The target is the Smr domain-containing protein from Fusobacterium.

Target sequence: MYNEIDLHNLDFKLALNIFKRKYNKALKRKDKREILIIHGYGANKLGHTPILATNLRVFLSKNKDKLSYRLSINPGVTYVTPIFKLD

Starting binder sequence: MQEKEQKKMLREIVADVKENLKILEKIKKTASPELRKNIIGWMIRFRANIKPMNSMLKAKGTHTDGLIYLIRDEGQEWMRLVYARAKKEAQ

Predicted structure:
């Protein structure tokens, strides 16, 4: 069972704010479950870069001192384990 | 990281992505429908990275190290996941 956060079709800035709020809420509750981020893989028409997924994972990679994350076989989701509060 | 080092790494990542796409085509042929759908989705993401990386190779100056490392690390990690799942399916 995962804490699910559905962020698909949101712009990155809004998606990140929602993610941080829910992430910190789960951490404050001491909820040990992984967070499942549903961000889509951006089957961007005509070869555009999948902006939301890429930007979210760049953010996660920059915060490995506070969290861990792992990829899924499913390209539209990422799993996050909260450890420390995000700013 | 210096521009020369970044460009060398970008060239290596592009080559790895192209090789991974060839491997994925082979695995896709015998994959379950669910795995095949996920492979197709990841192939789209891998292909989408080639054009920006080629643009970075042609541009002057440096680019964000985090993005370059992310592309490399995602490719390696996901290929590991697909190998494990395909092996399990073949049993």
């Amino acid at each position: 069972m995962y804490n699910e956060i559905d962020l698909h079709n949101l712009d990155f800035k809004l998606a990140l704010n929602i993610f941080k709020r829910k992430y910190n809420k789960a951490l404050k509750r001491k909820d040990k479950r992984e967070i499942l981020i549903i961000h889509g893989y951006g089957a961007n028409k005509l070869g555009h870069t999948p902006i939301l997924a890429t930007n979210l994972r760049v953010f996660l990679s920059k915060n490995k001192d506070k969290l861990s994350y792992r990829l899924s076989i499913n390209p539209g989701v990422t799993y996050v384990t909260p450890i420390f509060k995000l700013d | 990281m210096q521009e020369k080092e970044q460009k060398k790494m970008l060239r290596e990542i592009v080559a790895d992505v192209k090789e991974n796409l060839k491997i994925l085509e082979k695995i896709k042929k015998t994959a379950s429908p669910e795995l095949r759908k996920n492979i197709i989705g990841w192939m789209i993401r891998f292909r989408a990275n080639i054009k920006p990386m080629n643009s970075m190779l042609k541009a002057k100056g440096t680019h964000t190290d985090g993005l370059i490392y992310l592309i490399r690390d995602e490719g390696q990690e996901w290929m590991r996941l697909v190998y494990a799942r395909a092996k399990k399916e073949a049993q």

All structures and binding effects here are computed rather than measured, so they could be mistaken.

Should N38->L + E77->Q + L81->A be avoided in the starting binder?

Prediction: Yes, binding drops sharply. In the starting binder, N38 on helix 2 rests against target I73 and P75, while E77 and L81 on helix 3 meet target L71. The mutant cannot be placed reliably on the target, and no single swap can be blamed. The start remains the template, meaning the best design so far.

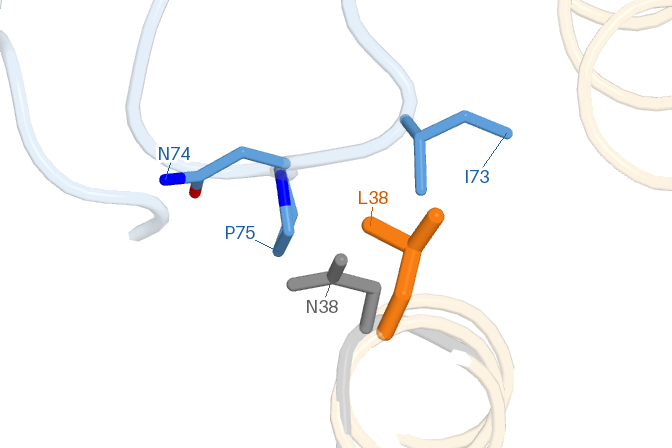
N38->L overlaid on the template's pose, with the old side chain gray, the new one orange and target I73, N74 and P75 blue. Throughout, dashed lines are the polar contacts of just the one model drawn; the text counts only contacts that most of the models share.

Is W78->M beneficial, detrimental or neutral?

Prediction: Neutral. The helix 3 tryptophan lies against target I73 and hydrogen-bonds to the backbone of target S72 and I73. Methionine gives up that bonding but touches both L71 and I73, so hydrophobic packing may make up the difference. The template keeps W78.

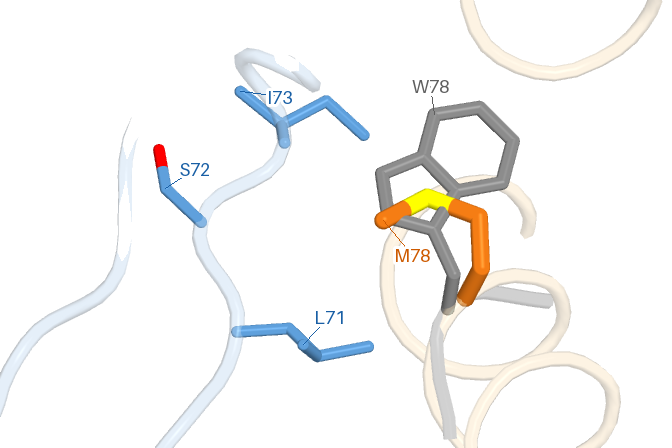
W78->M beside target L71, S72 and I73.

Is P52->L expected to weaken binding?

Prediction: No, it strengthens it. The helix 2 proline only grazes target T49, and leucine finds no lasting partner, so contacts do not explain the gain. Proline lacks the backbone NH used in helical hydrogen bonds, and replacing it may steady the helix. L52 joins the template.

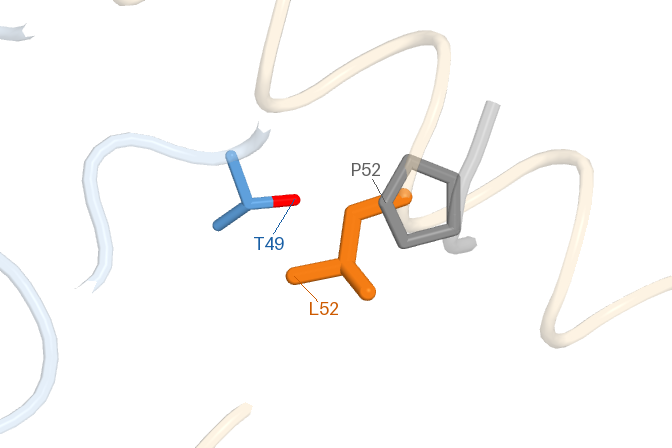
P52->L near target T49.

What does E74->D do to modelled binding?

Prediction: It impairs binding severely. Binder E74, on helix 3, forms a salt bridge with target R57 and also leans on target L71. Aspartate keeps the charge but is one carbon shorter, which might leave it short of reach in this template. The mutant has no dependable pose to confirm that, and E74 stays.

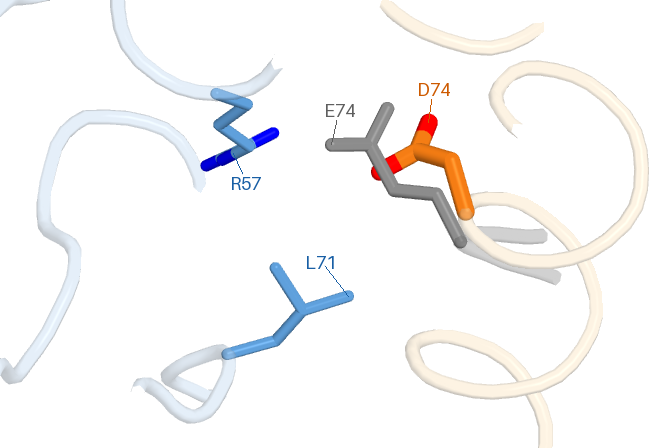
E74->D overlaid on the template's pose, with target R57 and L71.

Should W42->G be avoided?

Prediction: Not necessarily; it's about neutral. Binder W42, on helix 2, covers target L71 and P75 and hydrogen-bonds to the backbone of S72 and I73, whereas glycine merely brushes P75. Elsewhere, binder N38 picks up target N74, while binder I44 loses target A43 and binder E77 loses a hydrogen bond to target L71. The contacts do not explain why these losses cost so little. The template is unchanged.

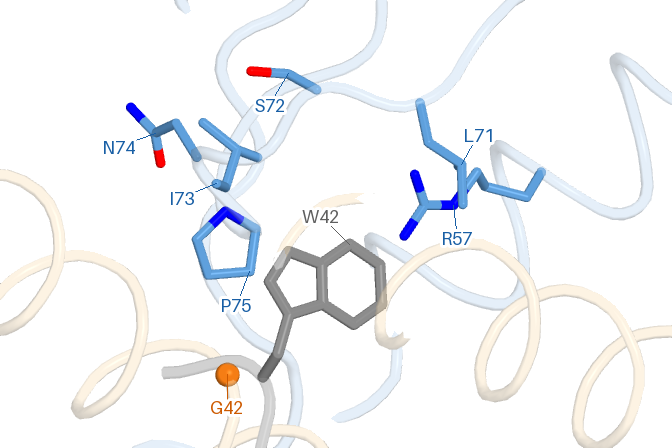
W42->G with target R57 and the stretch from L71 to P75.

Which label fits W42->G + L70->V + E74->D: beneficial, detrimental or neutral?

Prediction: Beneficial. Glycine again sheds most of the tryptophan's contacts. On helix 3, V70 sits against target R57 and V58 as leucine did, D74 keeps the salt bridge to R57, and binder L81 gains target I73.

The aspartate that was so costly alone is acceptable in this company. Perhaps smaller neighbours let a shorter acid reach its partner, though no one swap can take the credit. All three enter the template.

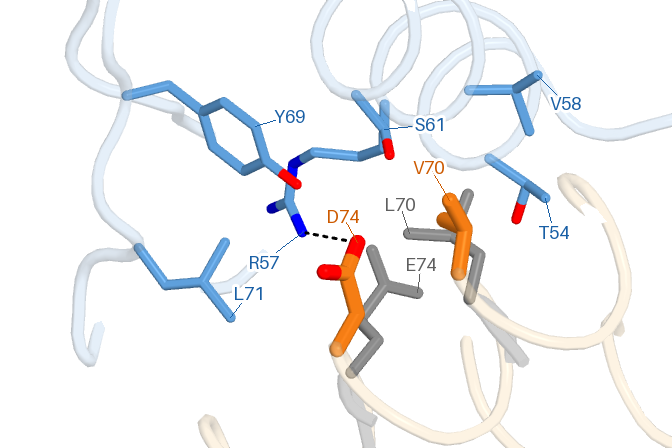
L70->V + E74->D facing target R57, V58, Y69 and L71.

Does I44->R weaken predicted binding?

Prediction: Yes, it does, by a lot. Both side chains contact target Y41 from helix 2, so the contacts offer no clear cause. A compact hydrophobic group may suit that aromatic ring better than a long, charged one. I44 stays.

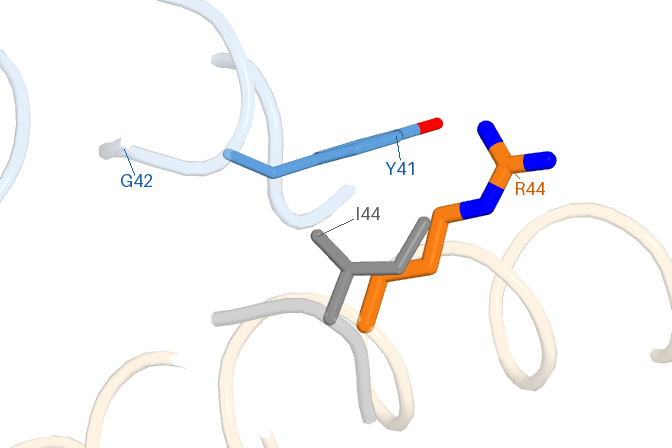
I44->R beside target Y41 and G42.

How does D74->Q affect computed binding?

Prediction: It greatly impairs it. Glutamine still hydrogen-bonds to target R57, but aspartate's salt bridge and its contact with target L71 are gone. This suggests that a neutral hydrogen bond is a poor substitute for a negative charge near R57. The template retains D74.

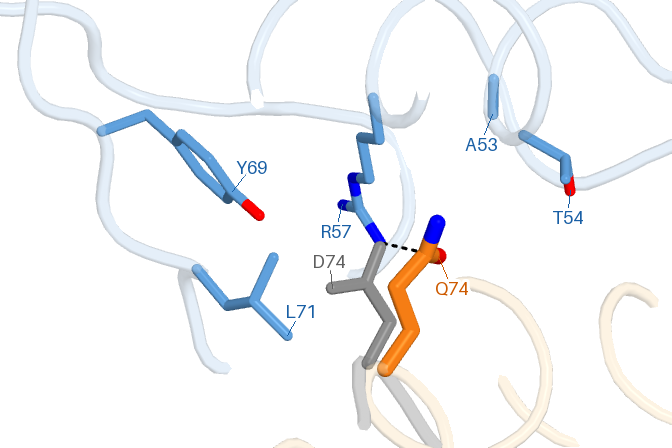
D74->Q among target R57, Y69 and L71.

Is N38->R a swap to avoid?

Prediction: Yes, binding falls steeply. The small, neutral asparagine fits against target I73 and P75, while the arginine mutant settles into no trustworthy pose. Extra length or positive charge may be hard to accommodate beside this loop, and N38 stays.

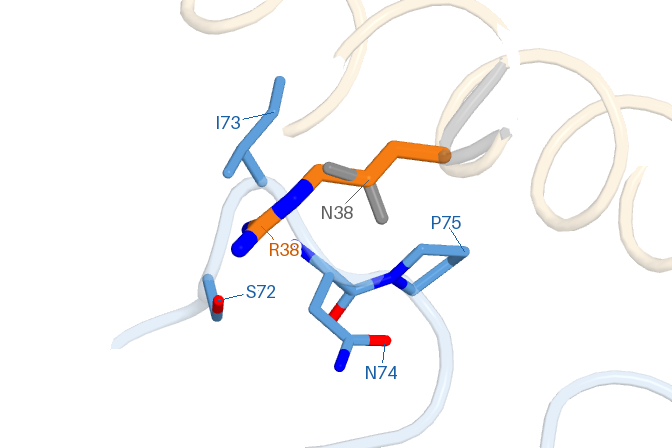
N38->R overlaid on the template's pose, with target S72, I73, N74 and P75.

Would you call A48->W + N49->T + V70->A beneficial, detrimental or neutral?

Prediction: Strongly detrimental. Binder W48 reaches target I51, where alanine had no regular partner. However, binder T49 loses asparagine's hydrogen bond to target T54, and A70 lets go of target R57 and V58. The binder shifts, and its D74 leaves target L71. The losses seem to outweigh the new contact, although the swaps cannot be judged separately. None is kept.

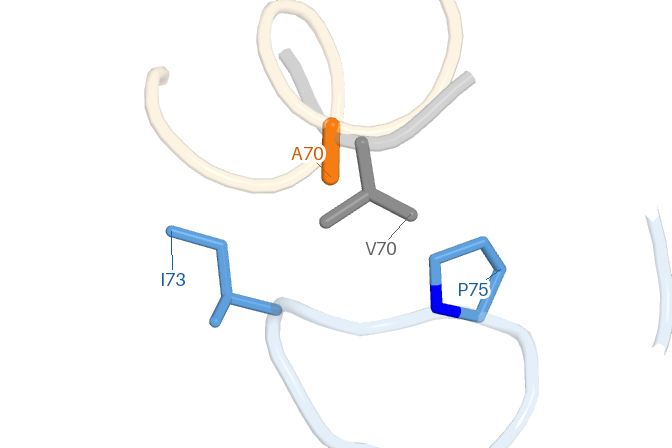
V70->A with the old binder overlaid on the new pose, showing target I73 and P75.

Is V70->R + D74->E + E77->S predicted to weaken binding?

Prediction: Yes, drastically. In the template, these helix 3 positions together cover target R57, V58 and L71. Putting an arginine beside R57 could cause repulsion, but with several swaps and no reliable placement of the mutant, that is only a guess. The template stands.

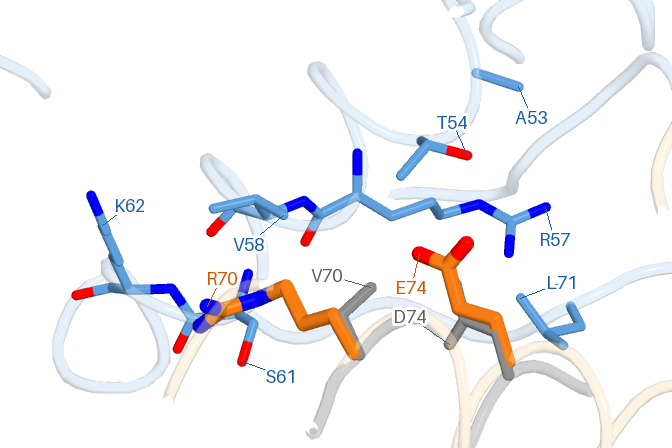
V70->R + D74->E overlaid on the template's pose, near target R57, V58, S61 and L71.

What does N38->R + I44->E + A48->S do to expected binding?

Prediction: It impairs binding heavily. Binder R38 keeps target I73 and trades P75 for N74, E44 stays on target Y41, and S48 newly touches target P50. Those contacts hardly account for the drop. N38->R was harmful alone and is a plausible contributor, as is placing a charge at position 44. The mutant is set aside.

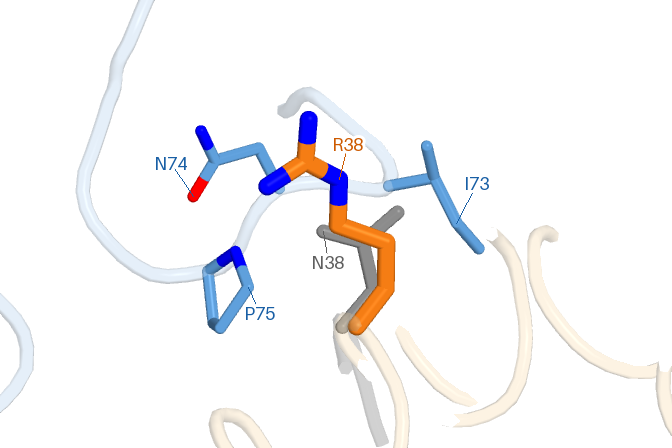
N38->R beside target I73, N74 and P75.

Should R45->D + V70->W + D74->Y be avoided?

Prediction: Yes, binding drops a long way. Binder R45, on helix 2, touches target Y41 and A53 but sits near the like charge of target R57. D45 instead hydrogen-bonds to the backbone of target G42. Binder W70 extends to target T54, and Y74 keeps aspartate's packing without its salt bridge. The pose moves, and binder W78 stops packing against target I73. Added bulk and the lost bridge may outweigh any relief from repulsion, and nothing carries forward.

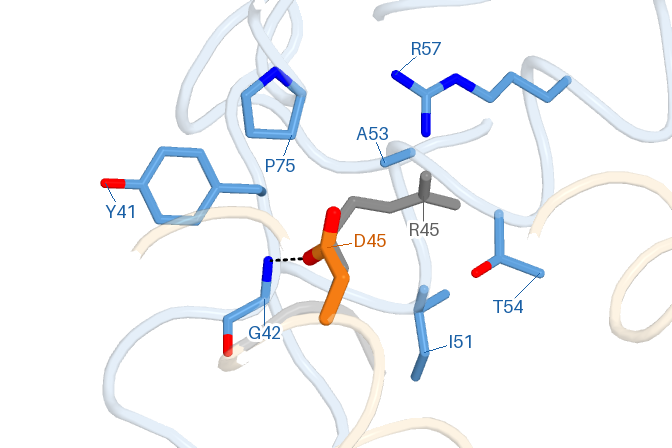
R45->D with target Y41, G42, A53 and R57.

Is R45->E beneficial, detrimental or neutral?

Prediction: Beneficial. Glutamate exchanges arginine's contacts with target Y41 and A53 for I51, and forms a salt bridge with target R57. Turning repulsion into attraction is the likely reason for the gain. Binder L52 also now meets target H48 and T49 and makes a backbone-to-backbone hydrogen bond with G47, though binder W78 loses its packing against target I73. E45 goes into the template.

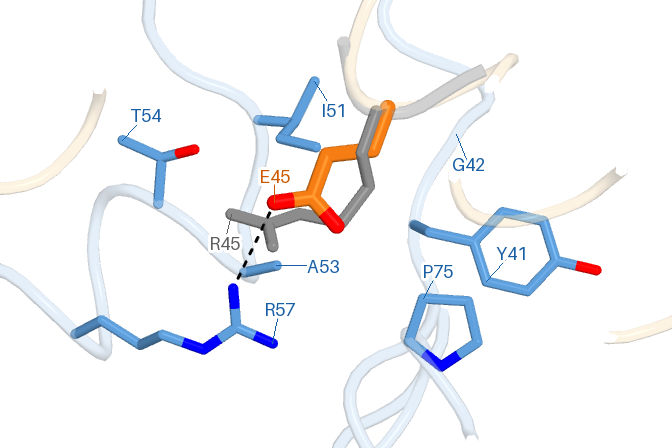
R45->E with target Y41, I51, A53 and R57.

Does N38->I weaken modelled binding?

Prediction: Yes, substantially. Asparagine now spans target I73, N74 and P75, while isoleucine touches only I73. Binder W78 regains its packing there, but binder L35 loses it, and binder L52 parts from target G47 and H48. Taken with the arginine result, this suggests that the loop prefers a small, neutral, polar neighbour. N38 is retained.

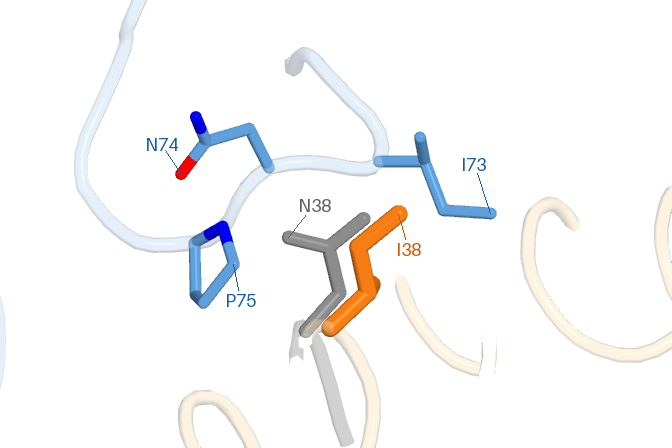
N38->I beside target I73, N74 and P75.

What happens to predicted binding with G41->K + V70->W + W78->M?

Prediction: It is badly impaired. In the template, G41 on helix 2 skims target Y41 and P75, V70 meets target R57 and V58, and W78 hydrogen-bonds to the backbone of target I73. No convincing arrangement emerges for the mutant. W78->M was neutral in an earlier template, so crowding at 41 or 70 is a reasonable but unproven suspect. The template is unchanged.

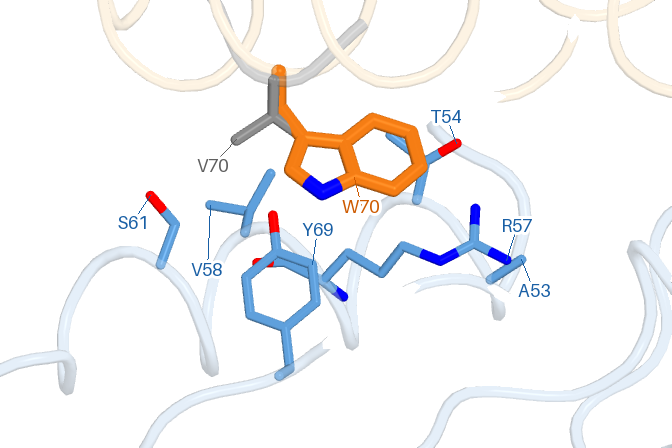
V70->W overlaid on the template's pose, near target T54, R57, V58 and S61.

Is N38->Y + E45->W + D74->L best avoided?

Prediction: Yes, binding drops. Binder Y38 keeps asparagine's loop contacts. W45 lies against target Y41 and R57 and hydrogen-bonds to T54 and the Y41 backbone, but the salt bridge disappears. L74 touches target R57 and L71, losing the hydrogen bond that D74 makes to target Y69 in this template. Binder A48, V70 and W78 gain contacts, while L52 loses target G47, H48 and T49. The added contacts apparently fail to repay the loss of both acids, though no swap is isolated, and the mutant is not kept.

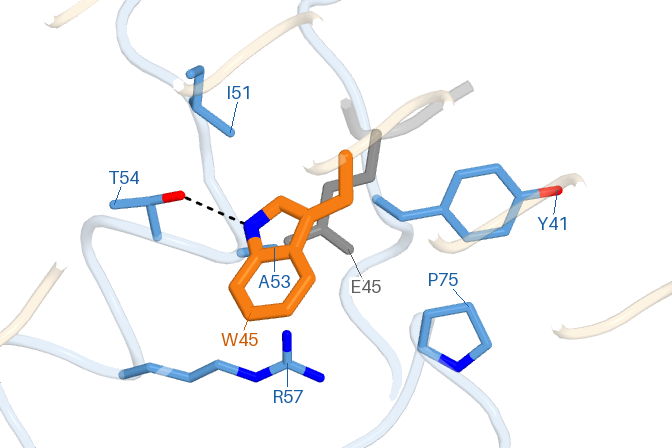
E45->W with target Y41, I51, T54 and R57.

The best design overall carries W42->G + R45->E + P52->L + L70->V + E74->D. It is predicted to bind far better than the start, with a confidently modelled interface.

Final binder sequence: MQEKEQKKMLREIVADVKENLKILEKIKKTASPELRKNIIGGMIEFRANIKLMNSMLKAKGTHTDGLIYVIRDDGQEWMRLVYARAKKEAQ

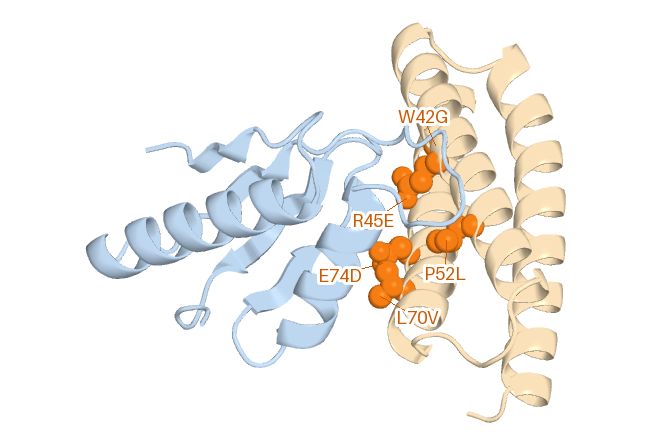
The final complex, with the target pale blue, the binder pale orange and side chains that differ from the start shown as orange spheres.

So what does this target want? The predictions favor a negative charge near target R57, supplied in the final design by binder E45. They also favor keeping an acid at binder position 74, which bridges to R57 in earlier templates and ends up hydrogen-bonded to target Y69. Its preferred length depends on context, since aspartate fares poorly alone but well alongside binder G42 and V70.

Along the target loop from L71 to P75, the favored binder offers a small polar N38, packing from L35, E77, L81 and V82, and a hydrogen bond from W78, where methionine was also tolerated. Elsewhere it places hydrophobic I44 on target Y41, polar N49 on target T54 and a modestly sized V70 on target R57 and V58. Helix-friendly L52 lies along the target loop from G47 to P50.

The predictions argue against arginine or isoleucine at binder position 38, arginine at 44 or 45, and leaving target R57 without an acidic partner. Alanine, arginine and tryptophan at binder position 70 also deserve caution, though each appears only in combination with other swaps.